User: What surface does this 72-residue minibinder cover on its target, a GntR family transcriptional regulator from Actinomycetes?

Target: MLTRLAQQLAATLEAQILDGRWKVGDRLPPERDLAGQHQVSRTVVREALEDLERSGLILRHQGRGTFVAPRRLEQSLLGHFSIVESLRASGKAVSTRLLDERVVPASPSTARDLDVEVGADVLHIERLRLADRVPFMVERTWLPLTRLPGLDALDLTERSLYEALRTEYGVVLERAVESFEPVLLTTYEAESLERPAGSPALLLLRTTFDARDVPAEAARAVLRADLVRPLVERKVHEPVRF

Starting binder: DERRRLTIDYDFRKRSISFRFDDRSAVEASDLDPESRDEIIEEALNLLANGDVESIVDRIDDVIDRILEENR

This is the structural model for those sequences.
Amino acid sequence: MLTRLAQQLAATLEAQILDGRWKVGDRLPPERDLAGQHQVSRTVVREALEDLERSGLILRHQGRGTFVAPRRLEQSLLGHFSIVESLRASGKAVSTRLLDERVVPASPSTARDLDVEVGADVLHIERLRLADRVPFMVERTWLPLTRLPGLDALDLTERSLYEALRTEYGVVLERAVESFEPVLLTTYEAESLERPAGSPALLLLRTTFDARDVPAEAARAVLRADLVRPLVERKVHEPVRF
Amino acid sequence: DERRRLTIDYDFRKRSISFRFDDRSAVEASDLDPESRDEIIEEALNLLANGDVESIVDRIDDVIDRILEENR
Repeated sequence: MLTRLAQQLAATLEAQILDGRWKVGDRLPPERDLAGQHQVSRTVVREALEDLERSGLILRHQGRGTFVAPRRLEQSLLGHFSIVESLRASGKAVSTRLLDERVVPASPSTARDLDVEVGADVLHIERLRLADRVPFMVERTWLPLTRLPGLDALDLTERSLYEALRTEYGVVLERAVESFEPVLLTTYEAESLERPAGSPALLLLRTTFDARDVPAEAARAVLRADLVRPLVERKVHEPVRF
Repeated sequence: DERRRLTIDYDFRKRSISFRFDDRSAVEASDLDPESRDEIIEEALNLLANGDVESIVDRIDDVIDRILEENR
């Protein structure tokens, strides 16, 4: 539990990171300097920094200092990233397998979700997410190539999609709408997830928007419901099968 | 028309989040630190996954209140 002074300092430092005073990768002042600058004890600074590190806003490198972490806020608020980070925090190794990547014409529903013309070029990516080599999520993503020319030529196996959107296209995600619905796996989904057909799952639908409320991504994912319990083990609940 | 859909609308600029279950009224919170926000989302997803949907909006509101009291 953080003291009030440590909470106040953590909030101050977080605000400075979020408003861009420090960029990703910037080194923060040493603990001694922060203590002096904010007129608090080094213990209070240490507690605040531990909180920021737990939140993913900073990274500590032994002997090299403390640095602003990549913006996990954009990633942690999207349903599958929050789940992925929880799995990593529990010590599981998370990996991704590309199942399909191709340019397709926008269907009527995709055109509506992305605010593009029906038939416009969209990049379709299908990915399988695994925890300790166990499949837990199948995700399909649609991206509007009419606004993101050349995205299909980028090597996204080594780059975060959201990092590429920011650095190559100036797309900064400002809002996300996610919907979750209990469903049963289709035959294809069940095969991909190594589960019996009709197994319970959560359907995730997501649209992300830039600062002008223009859609940048639409996604549809299914997540094994039997793995949701490890993500929310902080509370003991009996599982409900759909 | 008996969808059991939880919709989460997060605005990074306003630092706000709202939860809506089907067409029911939304529950909103603002100025949450990232840890509190993630905890609320995780608890909401647990309620949905366990089928505890009857009063899900009210239960989410109770979770928000509890977390805000704990962080005071």

Reply: It covers an exposed strand edge and the neighboring helices. The binder's first strand and the following loop pair with the target backbone from E174 to F180, while its first helix lies against target F180, L202, V228 and V232. Every structure and outcome here is computed, and none is measured.

User: Taking that design as the baseline, what does mutating the binder with R4Y+E39K+V63Y do?

Reply: The candidate is a poorer predicted binder. Loop residue 4 rests on target P182 as either arginine or tyrosine, and helix positions 39 and 63 have no lasting target contact before or after. The binder shifts, but the contacts don't reveal which mutation is responsible.

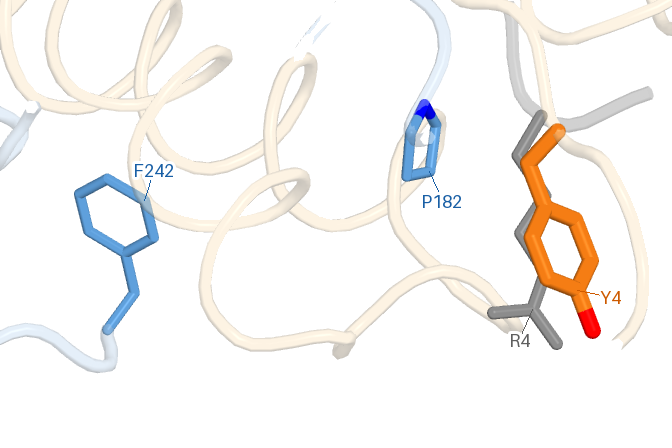
R4Y near target P182 and F242, with the old side chain gray, the new one orange and target residues blue. Here and below, any dashes link polar atoms that lie close in one sampled model; the description keeps to bonds found in a majority of the models.

User: What about Y10L+F12S+R66T?

Reply: This is a far poorer predicted binder, with no reliable placement on the target. In the baseline, strand residue Y10 and loop residue F12 both lean on target L77, while binder R66 lies outside the interface. Losing both rings probably strips away hydrophobic packing, though their effects aren't separated.

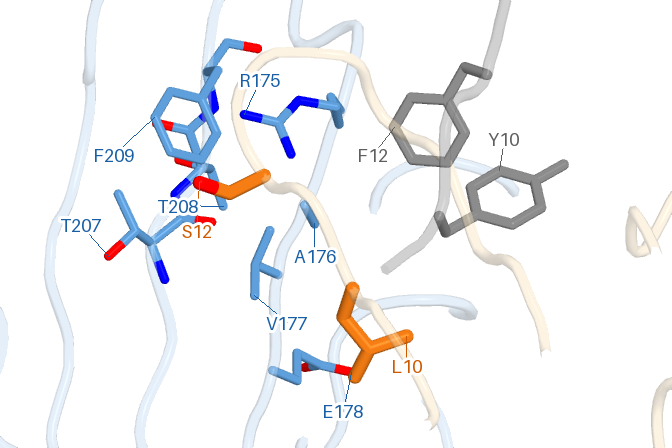
Y10L+F12S overlaid on the baseline pose, beside target R175 to E178.

User: And I8H+R15L?

Reply: Again a much poorer predicted binder, and its position is uncertain. Binder I8 pairs with the backbone of target E178 and lies against F180, whereas R15, on the binder's second strand, only grazes target E14. A more polar histidine may suit the F180 ring badly, but neither mutation is isolated.

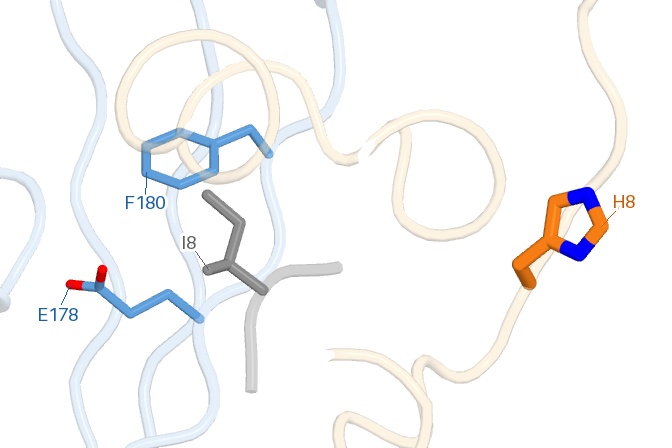
I8H overlaid on the baseline pose, with target E178 and F180.

User: How does E43R+L45F+A49G fare?

Reply: It makes a far poorer predicted binder, without a dependable pose. In the baseline's first helix, L45 meets target F180 and A49 meets target V228, while E43 has no steady partner. Phenylalanine might crowd the interface, and glycine might loosen the helix.

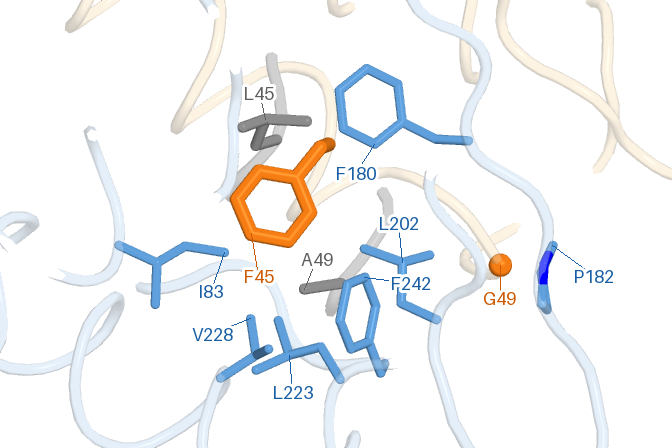
L45F+A49G among target I83, F180, L202 and V228.

User: What does L48I do?

Reply: The result is a poorer predicted binder. From the first helix, leucine reaches target F180, P182 and L202, but isoleucine keeps only L202. The binder shifts, bringing its L45 against target G79. Since these side chains are the same size, shape seems to matter here.

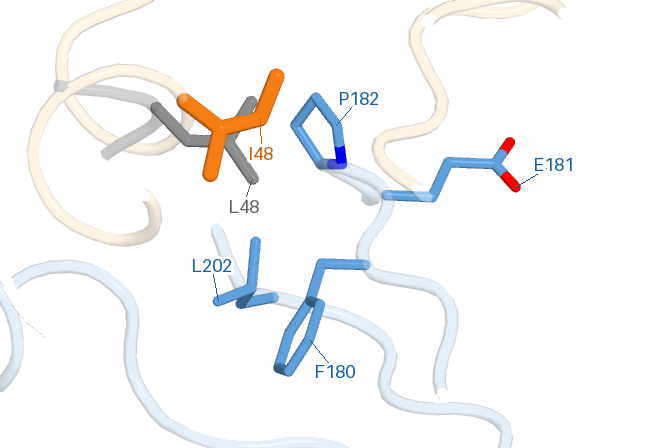
L48I beside target F180, P182 and L202.

User: And L6S?

Reply: That candidate is a much poorer predicted binder and can't be placed with confidence. Binder L6 hydrogen-bonds to target F180 through the backbone. Serine could do that too, so the loss may reflect leucine's hydrophobic bulk holding the strand in place.

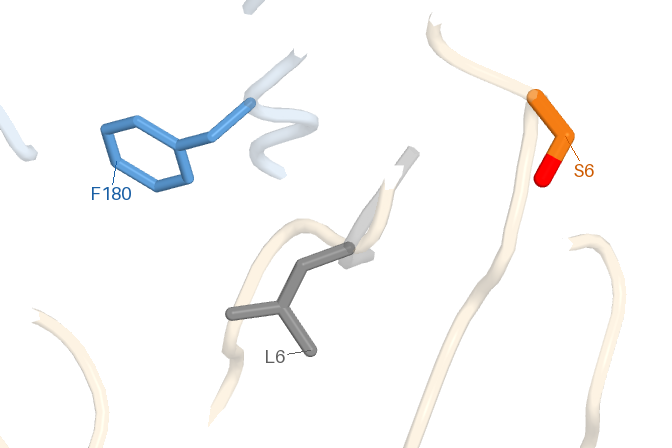
L6S overlaid on the baseline pose, next to target F180.

User: What happens with R3L?

Reply: It gives a poorer predicted binder whose pose is unresolved. Loop residue R3 only brushes target E181, though its positive charge may still help near that acidic side chain.

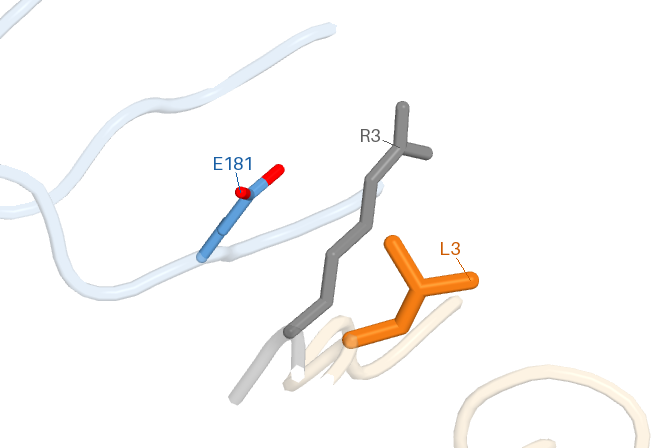
R3L near target E181.

User: What about E42V?

Reply: This is a better predicted binder, and it becomes the baseline. The first helix trades a hydrogen bond to target S86 for packing against target L231. The binder resettles: its F12 gains target A176 and its L45 gains target I83, while its T7 loses a hydrogen bond to target S179. A nonpolar side chain apparently suits this patch better than a charge.

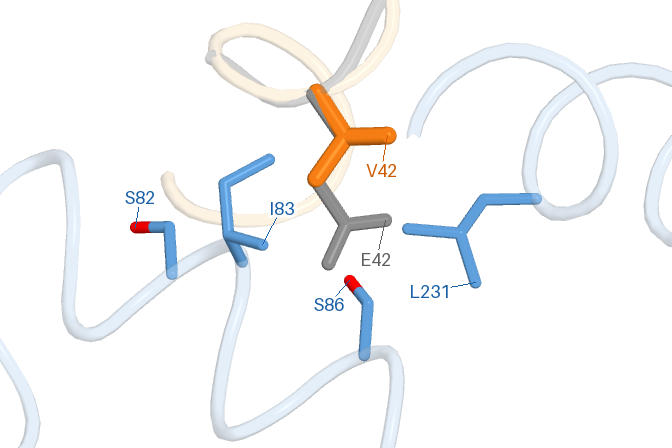
E42V near target I83, S86 and L231, with the old binder overlaid on the new pose.

User: And adding D9V+I41V?

Reply: The pair yields a better predicted binder and is carried forward. Strand position 9 gives up a salt bridge with target R175, and its valine sits against target V177. Helix position 41 goes from skimming target G79 and S82 to resting on S82. Valine's preference for strands may help, but either mutation could account for the gain.

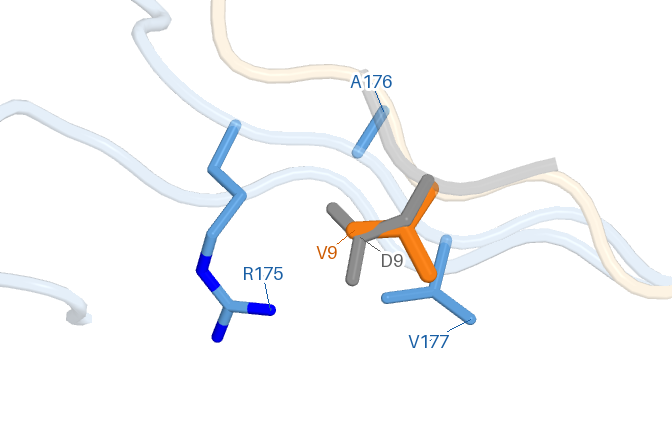
D9V beside target R175, A176 and V177.

User: How about Y10R+N46D?

Reply: It is about as good a predicted binder as the baseline, which stays. Binder Y10 lies against target L77, L78, A176 and E178, and hydrogen-bonds to E178 and the backbone of L77 and G79. Arginine keeps the strand pairing but exchanges these contacts for a salt bridge to target E178 and a hydrogen bond to S82. In the helix, D46 retains target V228 and V232 and adds a salt bridge to R229. A loss and a gain may cancel.

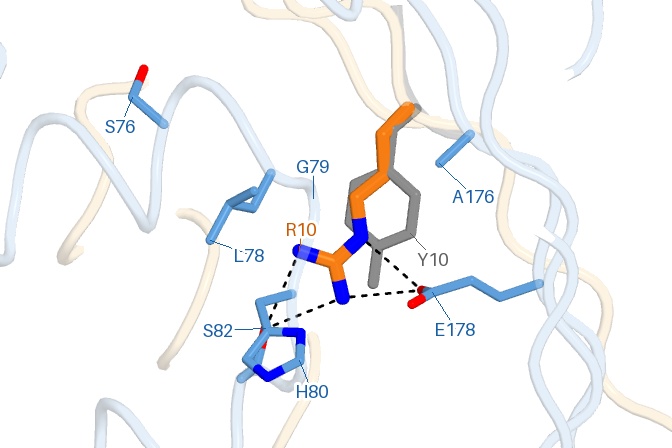
Y10R among target L78, G79, S82 and E178.

User: What does Y10R do alone?

Reply: Alone, it makes a far poorer predicted binder. The bridge to target E178 forms, but the ring's packing is gone, and binder F12 loses target R175 and A176, although binder V42 gains target V232. The previous candidate differs only by N46D, so that mutation appears to compensate, plausibly through target R229.

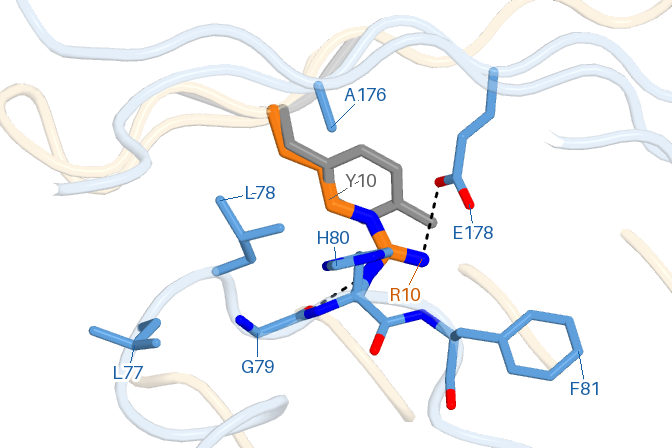
Y10R with target L77, G79, A176 and E178.

User: And T7V?

Reply: The candidate is neither a better nor a poorer predicted binder, so T7 stays. Either side chain only skirts target V177, E178 and S179. Binder Y10 slips off target L78 at no evident cost.

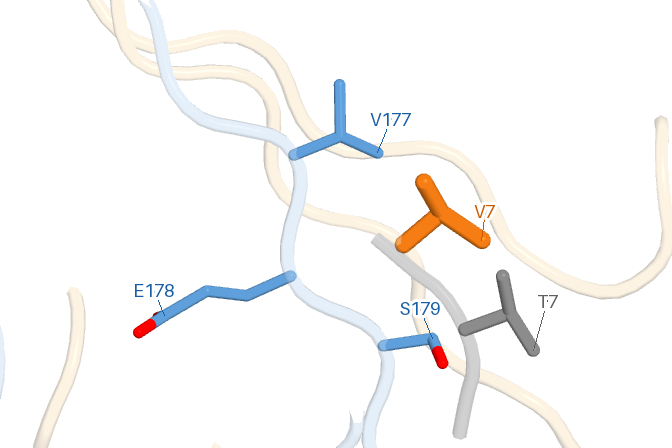
T7V alongside target V177, E178 and S179.

User: What about D11N?

Reply: It is a comparable predicted binder and isn't kept. This strand position hardly reaches target E174 with or without its charge, which may explain the indifference. Binder Y10 again loses target L78.

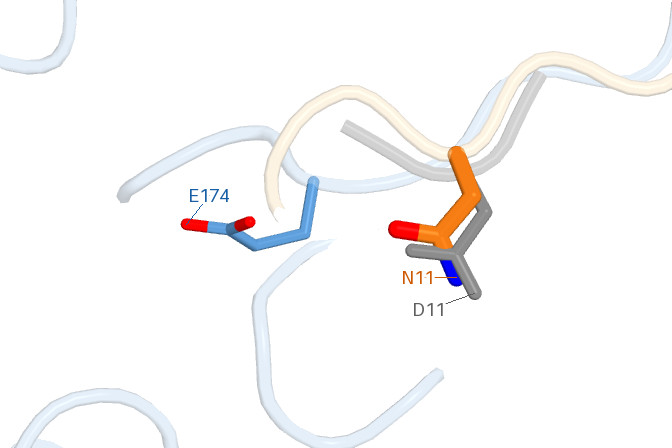
D11N near target E174, with the old binder overlaid on the new pose.

User: How does Y10F+E39R+N46D fare?

Reply: A better predicted binder results, and it becomes the baseline. Binder F10 loses tyrosine's side-chain hydrogen bonds and its packing with target L77 and L78, but keeps a ring against A176 and E178. Binder D46 again bridges to target R229, while position 39 loses a faint touch with target K235. Elsewhere, binder D38 gains target E85 and binder A49 loses target L202. N46D is a likely contributor, though this candidate doesn't isolate it.

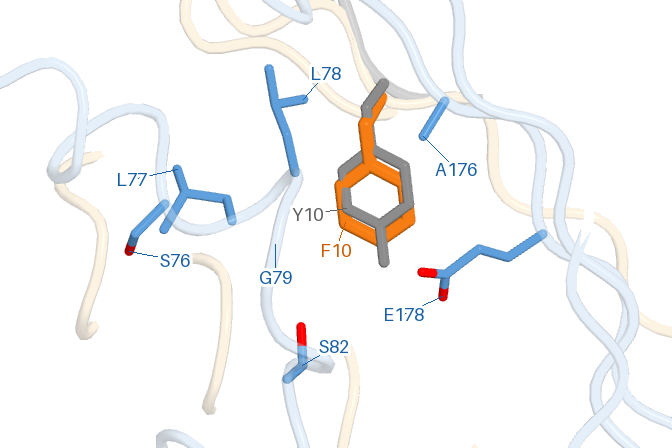
Y10F among target L77, L78, A176 and E178.

User: And F10R+D11N+R72Q?

Reply: That is a much poorer predicted binder. Arginine replaces the ring's packing with a salt bridge to target E178. Binder position 11 remains marginal, and terminal position 72 stays off the interface. Binder R3 also loses its bridge to target E181, while binder L45 gains target I83. F10R is the likeliest cause, given how Y10R and D11N each behave alone.

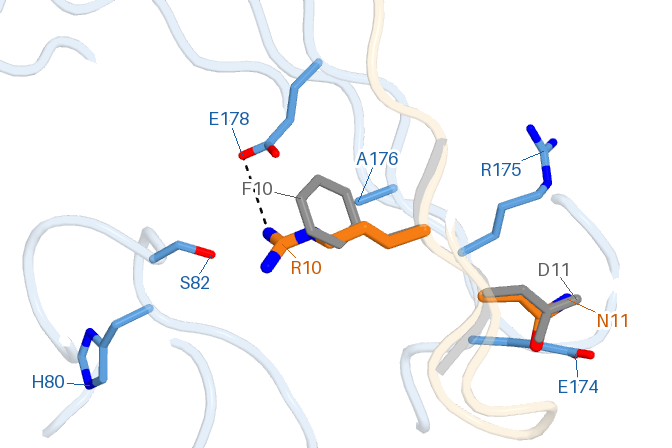
F10R+D11N near target E174, R175, A176 and E178, with the old binder overlaid on the new pose.

User: What does E70A do?

Reply: It leaves an essentially equivalent predicted binder, so the baseline holds. Neither residue at this second-helix position engages the target steadily.

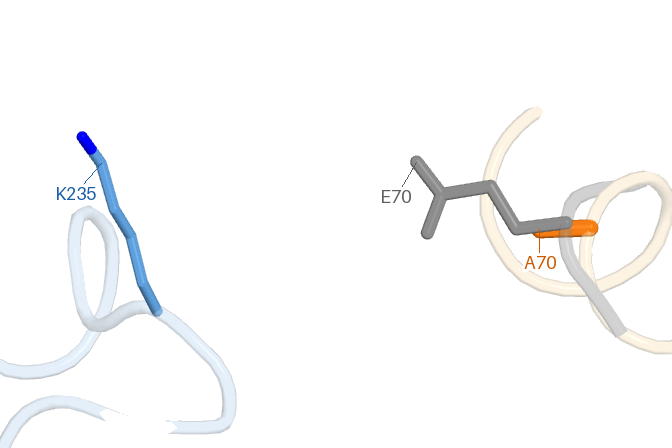
E70A with target K235.

User: Which design is best overall, and what does this target want?

Reply: The best carries D9V+Y10F+E39R+I41V+E42V+N46D. It is a far better predicted binder than the start, with a confidently modelled interface.

Final binder: DERRRLTIVFDFRKRSISFRFDDRSAVEASDLDPESRDRIVVEALDLLANGDVESIVDRIDDVIDRILEENR

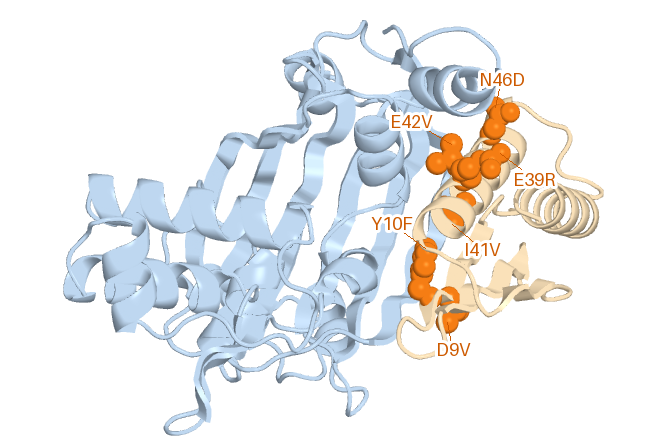
The final complex, with the target pale blue, the binder pale orange and the mutated side chains as orange spheres.

The predictions favor a binder whose positions 6, 8, 10 and 12 pair with the target's strand edge and carry hydrophobic side chains: leucine at 6, isoleucine against target F180 at 8, and aromatic rings at 10 and 12. Valine fits at 9, and binder R3 and R5 complement target E181.

On the first helix, they favor valine at 42 near target I83, aspartate at 46 opposite target R229, and leucines at 45 and 48 against target F180, with valine accommodated at 41. Binder positions 7, 11 and 70 tolerate the substitutions tried.

They disfavor arginine at 10 despite its salt bridge, serine at 6, isoleucine at 48 and leucine at 3. I8H, Y10L, F12S, L45F and A49G also look risky, though each appears only alongside other mutations.